Interviewer: The site on this target, a bacterial protein with a pyruvate/ketoisovalerate oxidoreductase catalytic domain, features a phenylalanine on a loop just beyond a β-strand. I have two sequences to start from.

Target: MREIRFHGRGGQGAAMAAEILAAALVRDGRFAAAFPMFGFERRGAPVTAFLRLDARPIRERTQVYTPDCLIVLDRGLARGGGIFEGFKPGGVLLVNGAALPALPPGVDVGLAAVVPASAIALEELGRPAANTAMLGAFARLTGWVSRAAVLDALPDYFDGDALAGNRRAVERGHDEMVPAPTGEVVRAIP

Starting minibinder, 63 residues: EEEEEEEFEEFIEEMLKKIPDNANYYFAARLGDDDDTIIFRAVFQNEDGDRAVYEKTVPLPRR

In silico complex, binder last:
């Protein structure tokens, strides 16, 4: 089983990103569960969403406390390091932006990338809804879901011009993702 | 834990009774477009690509 935690702000579509990914995973022959952190206010506040995926039915229904992957829709949320709580050593980190944020001491990232998902969304959708470009980048970075499955899930959520724009956002997110150095760079300062 | 989470669990329990044999599936929850509802969704898909889609829209609890 693999566990993903999405970190964004209200209006960035973190829960929608998780649901689209769940739909894509089922098209790829997986099981999935996708849900927001319940019981919080919306509108510009920090928001969290969760996804579980497996080859077998998923029984877990709790929040994701120990994610294998962090998908960061708002890079500014990395300040203070709270989004990294419980992040598994050697895990996957995907960040919306031009560069990785500073990583707290002791955070061990095995695979990382950045993608200018807000810029892509502005160009393709006329608004900074980064969620579908992030999923295109995610598919390329991890291979946990196929790009084709992500594209095939979009008609469940979008139609007309929105569908066309979101298909282009997924393709550009996939193509414009930049792998980032992950080595053992974060060290205690003597 | 809020009423939304309990309603999602109830929705999941109902959907588990409807799973077709040999189907892959997902369960999902997200805010509705107007932020005054929450949408629960379950999708079942068999090996032949046949899909069954279930949705439940509920109002957000008063706080």
């Amino acid at each position: 089983m693999r566990e993903i935690r999405f970190h964004g702000r209200g209006g960035q579509g973190a829960a929608m990103a998780a649901e689209i990914l769940a739909a894509a995973l089922v098209r790829d022959g997986r099981f999935a569960a996708a849900f927001p952190m319940f019981g919080f206010e919306r509108r510009g506040a920090p928001v969290t969403a969760f996804l579980r995926l497996d080859a077998r039915p998923i029984r877990e229904r709790t929040q994701v406390y120990t994610p294998d992957c962090l998908i960061v829709l708002d890079r500014g949320l990395a300040r203070g390091g709270g989004i990294f709580e419980g992040f598994k050593p050697g895990g996957v980190l995907l960040v919306n932006g031009a560069a990785l944020p500073a990583l707290p001491p002791g955070v061990d990232v095995g695979l990382a990338a950045v993608v200018p998902a807000s810029a892509i969304a502005l160009e393709e959708l006329g608004r900074p809804a980064a969620n579908t470009a992030m999923l295109g980048a995610f598919a390329r970075l991890t291979g946990w879901v196929s790009r084709a499955a992500v594209l095939d899930a979009l008609p469940d959520y979008f139609d007309g011009d929105a569908l066309a724009g979101n298909r282009r956002a997924v393709e550009r997110g996939h193509d414009e993702m930049v792998p980032a150095p992950t080595g053992e760079v974060v060290r205690a300062i003597p | 834990e809020e009423e939304e989470e309990e309603e999602f669990e109830e929705f999941i329990e109902e959907m588990l009774k409807k799973i077709p044999d040999n189907a892959n599936y997902y369960f999902a929850a997200r805010l509705g477009d107007d932020d005054d509802t929450i949408i629960f969704r379950a999708v079942f898909q068999n090996e032949d690509g046949d899909r069954a889609v279930y949705e439940k829209t509920v109002p957000l609890p008063r706080r």

How do they meet?

Designer: That residue is the target's Phe38, and the binder gathers Glu4, Glu5, Phe8, Ala29 and Ile38 around it. The binder's first strand pairs with the target's strand through backbone hydrogen bonds to Ala32 and Ala34, while its Arg30 and Arg41 form salt bridges with Glu19 on a target helix. All structures and outcomes here come from computational prediction, and none is confirmed by experiment.

Interviewer: Each variant is compared with the parent sequence, the best design up to that point. What does Y25F do in the binder's first strand?

Designer: Computed binding goes down sharply. Tyr25 lies against the target's Phe31 and shares a backbone hydrogen bond with Ala32, whereas phenylalanine only grazes Ala32. The binder's Ala28 and Arg30 also lose their packing against the target's Ala34 and Met16. The strand seems to sit differently, though the contacts don't show why removing a hydroxyl would move it.

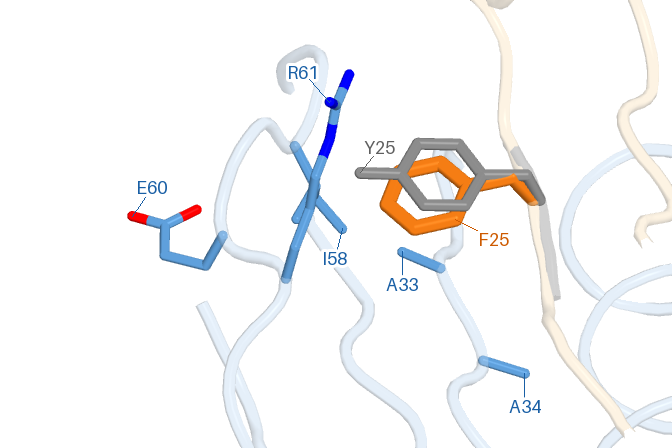
Y25F near target Ala33, Ala34 and Arg61, with the old binder overlaid on the new pose, the old side chain gray, the new one orange and target residues blue. Each close-up shows one of several predicted models, with close polar atoms joined by dashes; some don't hold up in repeat predictions, and the text doesn't count them.

Interviewer: And A28Q, in the same strand?

Designer: It is predicted to weaken binding greatly. Ala28 fits against the target's Glu19 and Ala34, where helix and strand come together. With glutamine, the binder has no reliable placement, so I can only infer that the longer side chain lacks room. The starting design remains the parent sequence.

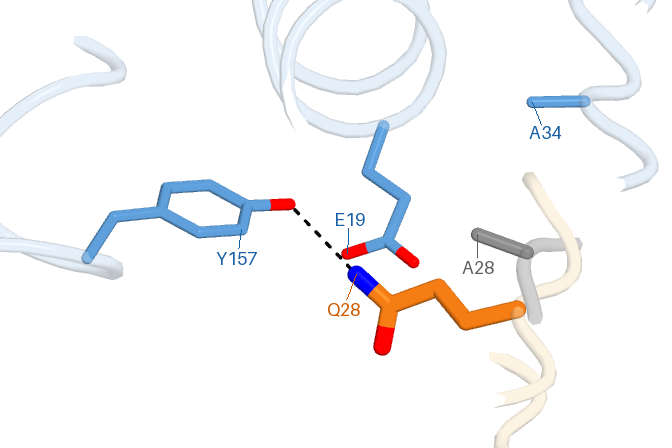
A28Q with target Glu19, Ala34 and Tyr157.

Interviewer: What about N24K, where that strand begins?

Designer: This variant is expected to be a stronger binder, and it becomes the parent sequence. Asn24 touches the target's Gly29 and Phe31 and hydrogen-bonds to the Gly29 backbone. Lysine gives up that bond but lies along Gly29, Arg30 and Phe31. Its long hydrocarbon stem may cover this surface better than a short amide does.

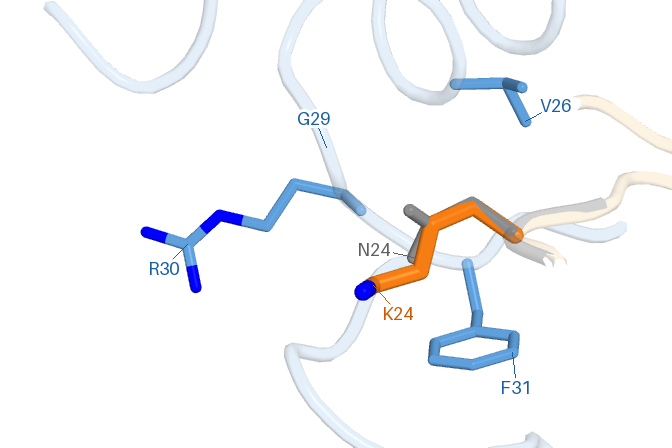
N24K beside target Val26, Gly29, Arg30 and Phe31.

Interviewer: How does Q45L fare in the binder's second strand?

Designer: Computed binding falls a long way. Glutamine and leucine both rest on the target's Val26, which ought to suit a nonpolar side chain. Elsewhere, the binder's Ala28 loses touch with target Ala34, and its Ile12 meets target Arg61. That suggests a shift in the pose, but the local contact doesn't explain the loss.

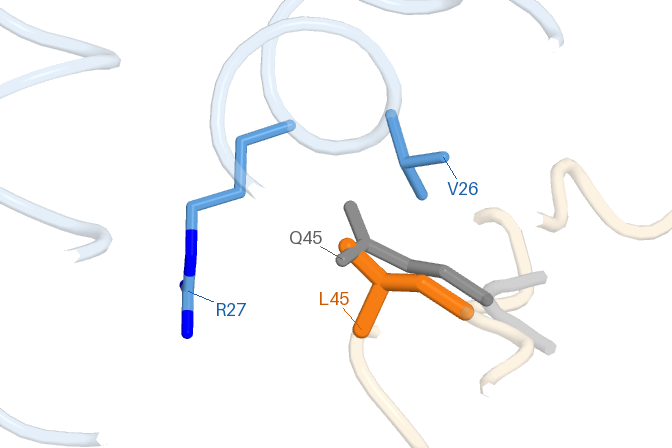
Q45L next to target Val26 and Arg27.

Interviewer: Back in the first strand, what happens with A29F?

Designer: A much weaker binder is expected. Ala29 makes a backbone hydrogen bond with the target's Ala34 and tucks its methyl group against Phe35 and Phe38. The variant yields no trustworthy pose. An added ring probably crowds those aromatics right where the two backbones must approach each other.

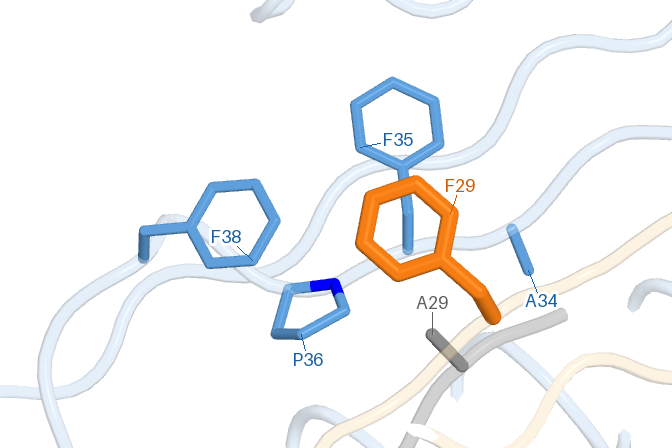
A29F among target Ala34, Phe35, Pro36 and Phe38.

Interviewer: And F40L, in the second strand?

Designer: Computed binding goes up, and the mutation joins N24K in the parent sequence. Neither phenylalanine nor leucine makes lasting contact with the target, so the interface offers no direct explanation. The smaller side chain might help the binder's own packing, but that is a guess.

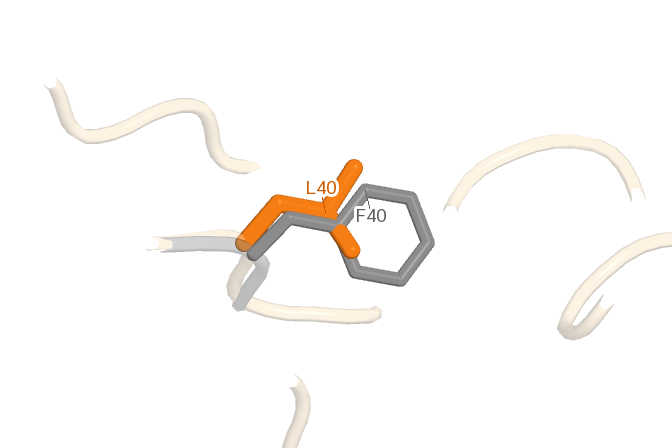
F40L, with no target residue near enough to be drawn.

Interviewer: What comes of combining E1K and F8Q?

Designer: Together they are predicted to weaken binding severely. In the parent sequence, Glu1 touches the target's Gly39, and Phe8, on the binder's helix, nestles against Phe35 and Phe38. The variant's position on the target is uncertain. Trading an aromatic ring for a polar amide is a plausible cause, but the charge reversal at the binder's tip could contribute too.

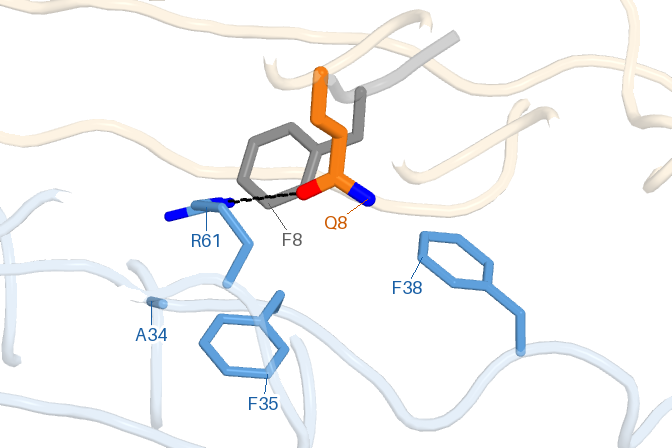
F8Q with target Ala34, Phe35, Phe38 and Arg61.

Interviewer: What does E5D do in that helix?

Designer: Computed binding drops steeply, so the parent sequence keeps Glu5. Both glutamate and aspartate lean on the target's Phe38. Aspartate has the same charge, is one carbon shorter and generally suits helices less well, but the contacts don't account for a change this large.

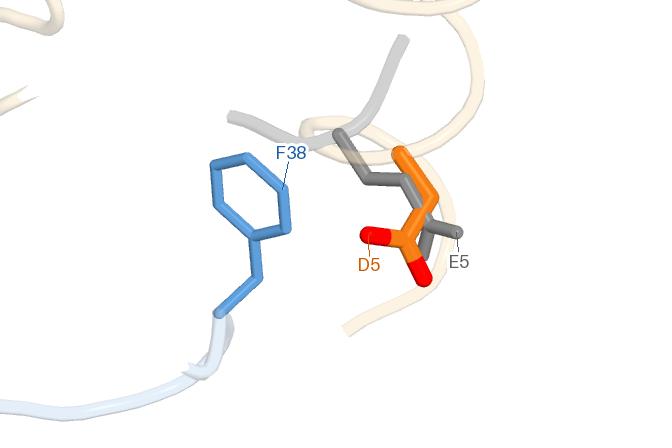
E5D against target Phe38.

Interviewer: How about Y26F, in the first strand?

Designer: Predicted binding is essentially unchanged, and the tyrosine stays. Either ring sits on the target's Ala22, Ala23, Val26 and Ala32, but phenylalanine cannot make the hydrogen bond to Tyr157. The binder's Arg41 also loses its salt bridge with target Glu19, while its Glu4 and Leu31 come near target Glu41. I infer that covering the nonpolar patch matters more than the hydroxyl.

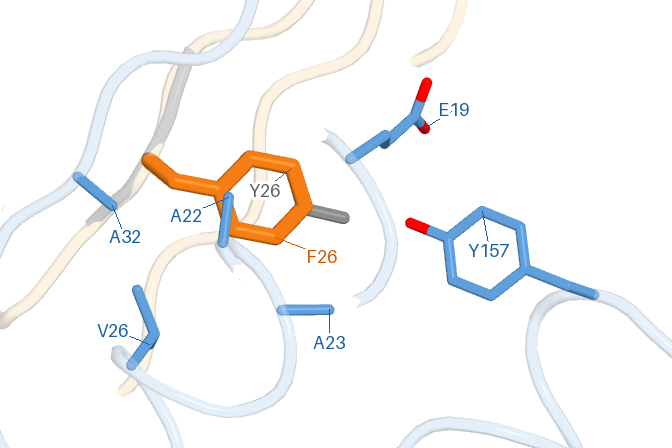
Y26F amid target Ala22, Ala23, Val26, Ala32 and Tyr157.

Interviewer: And K24T together with Q45D?

Designer: That pair is expected to give a far weaker binder. Threonine still touches the target's Gly29 and Phe31 but misses Arg30, which lysine reaches. Aspartate lets go of Val26, where glutamine rests. Both replacements are shorter and may leave this end of the site less covered, though their effects can't be separated.

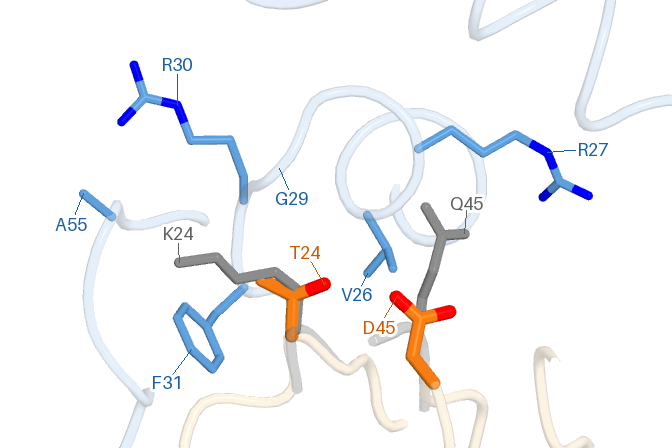
K24T and Q45D with target Val26, Arg27, Gly29, Arg30 and Phe31.

Interviewer: What about E2S with L31Y?

Designer: They are predicted to strengthen binding, and both enter the parent sequence. Leu31, at the end of the first strand, contacts the target's Arg42. Tyrosine keeps that contact, adds Pro36 and hydrogen-bonds to the Gly39 backbone. Ser2 brushes target Phe38, while Glu2 has no persistent partner. A ring with a polar tip seems well suited to this loop, but without the single mutations neither can take the credit.

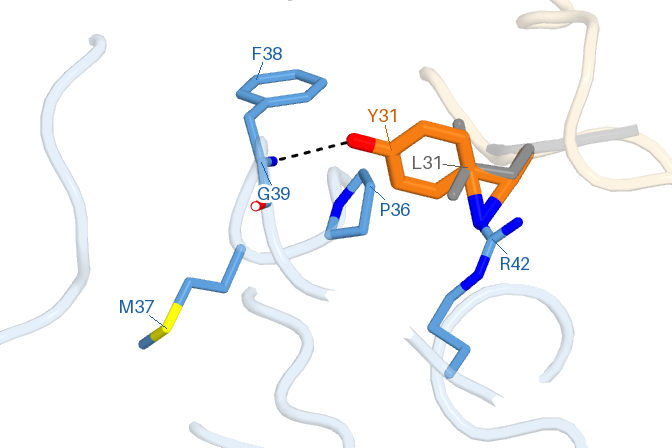
L31Y with target Pro36, Phe38, Gly39 and Arg42.

Interviewer: How do E13D and A23T turn out?

Designer: Computed binding holds about level, and neither is kept. On the binder's helix, Glu13 only skims the target's Arg61 in the current parent sequence, whereas aspartate forms a salt bridge with it. In the loop before the first strand, alanine and threonine alike just graze target Phe31. The new charge pair may add little because water competes for both partners.

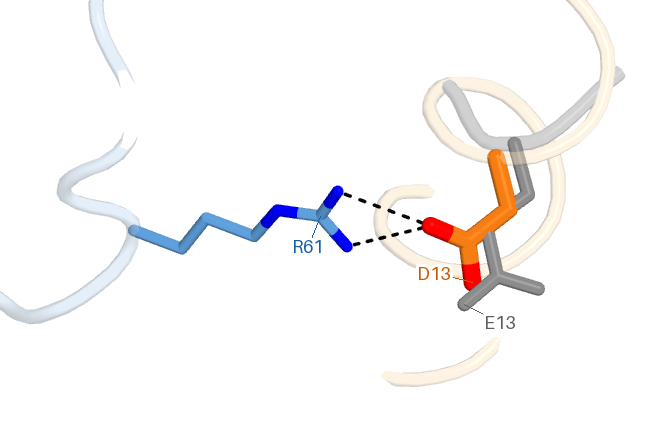
E13D facing target Arg61.

Interviewer: And Y26M?

Designer: It is expected to bind about as well as the parent sequence, which stays as it is. Methionine covers the target's Ala22, Ala23, Val26 and Ala32, as tyrosine does, and also reaches Glu19. The hydrogen bond to Tyr157 goes, while the binder's Arg41 now lies against that residue and bonds to the target's Asp156 backbone. Together with Y26F, this suggests that the patch accepts nonpolar bulk with or without a ring.

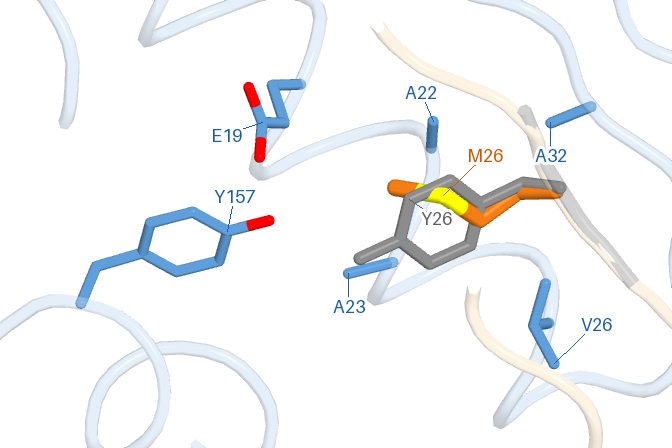
Y26M with target Glu19, Ala22, Ala23, Val26, Ala32 and Tyr157.

Interviewer: What happens with E13L and L16F on the helix?

Designer: There is no appreciable change in computed binding, so neither is carried forward. Both positions make only glancing contact with the target's Arg61, before and after. This stretch of helix seems too peripheral for greasier side chains to help.

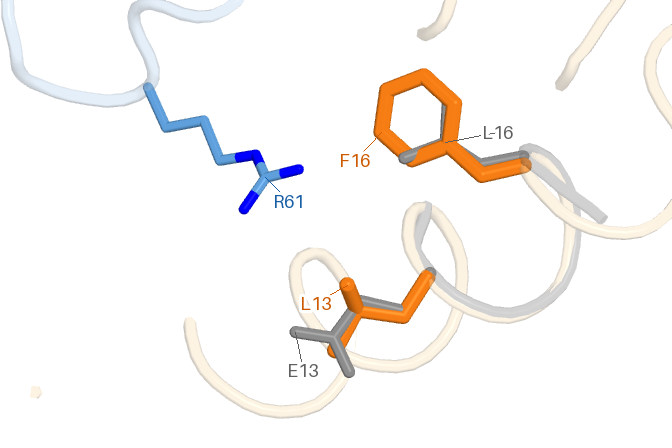
E13L and L16F near target Arg61.

Interviewer: What does Q45L do in the current parent sequence?

Designer: This time predicted binding stays much the same, and glutamine is retained. Gln45 now only brushes the target's Val26 and Arg27. Leucine settles against both, while the binder's Arg51 loses its packing on Arg27. The earlier large loss therefore seems to depend on the background, which has since gained F40L, E2S and L31Y, or on variability in the prediction.

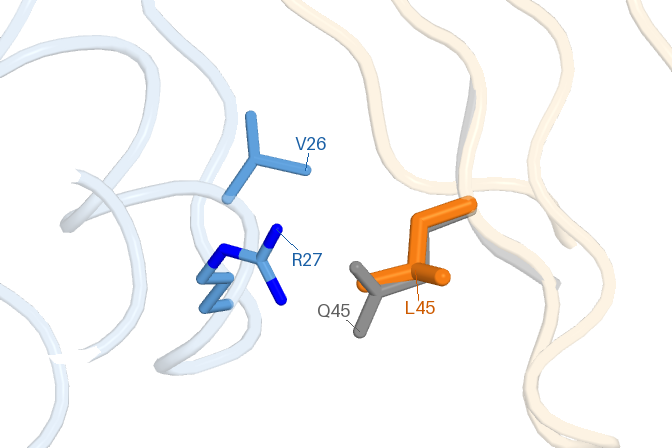
Q45L alongside target Val26 and Arg27.

Interviewer: And V43I, in the same strand?

Designer: It is predicted to weaken binding, and valine stays. Val43 has no stable target contact, and isoleucine only just reaches Asp156. The binder's Arg41 gains contacts with the target's Asp156 backbone and Tyr157, and its Asp35 meets target Arg43, but its Glu4 loses a hydrogen bond to the Gly39 backbone. The extra methyl may nudge the pose, though these contacts don't settle the cause.

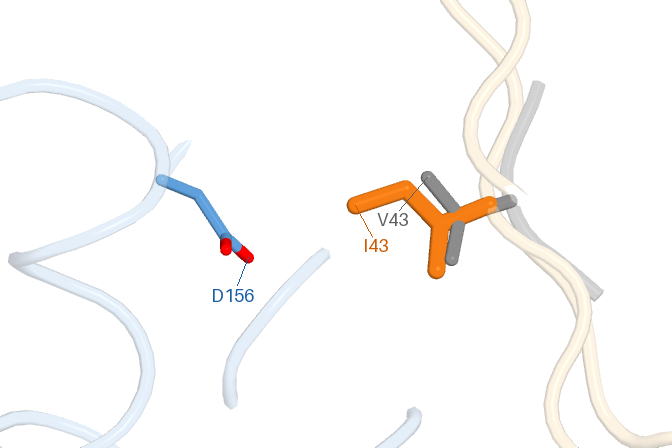
V43I near target Asp156.

Interviewer: How does E5D fare in this background?

Designer: Computed binding is about unchanged, and the mutation is not kept. Aspartate again touches the target's Phe38, as glutamate does. The binder's Glu4 loses its bond to Gly39 here too, so that loss alone probably doesn't explain V43I. Given the steep drop with E5D earlier, the need for glutamate seems at most conditional, and the contacts don't show why.

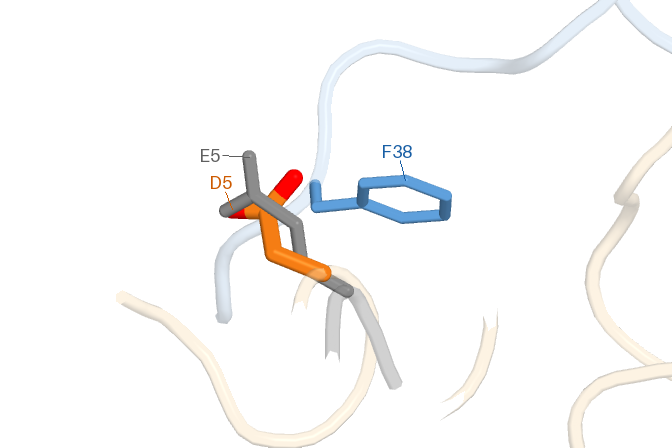
E5D beside target Phe38.

Interviewer: Which design is best overall?

Designer: The one carrying E2S, N24K, F40L and L31Y. It is expected to be a much stronger binder than the starting design, and its interface is predicted with confidence.

Final sequence: ESEEEEEFEEFIEEMLKKIPDNAKYYFAARYGDDDDTIILRAVFQNEDGDRAVYEKTVPLPRR

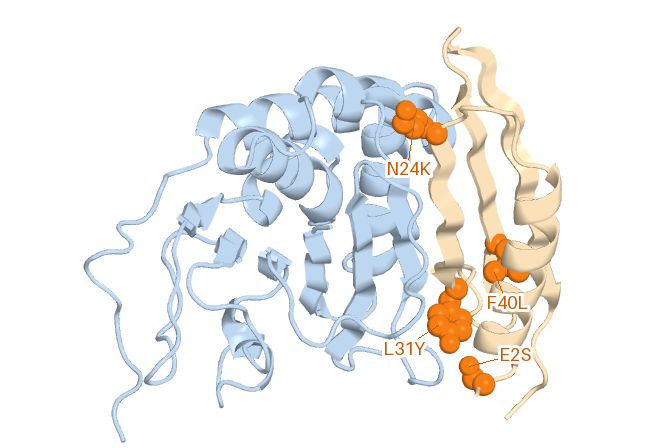
The final complex, with the target pale blue, the binder pale orange and side chains that differ from the start as orange spheres.

Interviewer: So what does this target want from a binder?

Designer: The predictions favor a strand whose backbone, at binder positions 25, 27 and 29, pairs with the target's Ala32 and Ala34. Along it they favor small side chains at 28 and 29, tyrosine at 25 and a large nonpolar residue at 26, where tyrosine, phenylalanine and methionine all serve. At its ends, lysine at 24 covers the target's Gly29 and Phe31, and tyrosine at 31, seen only alongside Ser2, reaches Pro36, Gly39 and Arg42.

The binder's Phe8 meets the target's Phe35 and Phe38, with Glu4, Glu5 and Ile38 also surrounding Phe38. Salt bridges link the binder's Arg30 and Arg41 to Glu19, Glu9 to Arg61, Asp35 to Arg42 and Arg51 to Asp156, though no variant mutates those binder residues. Behind the interface, leucine is preferred to phenylalanine at 40, and valine to isoleucine at 43.

The predictions argue against bulk at 28 or 29, phenylalanine at 25, and the pairs E1K with F8Q and K24T with Q45D. Q45L and E5D are neutral at best and can be very costly to computed binding, depending on the sequence around them.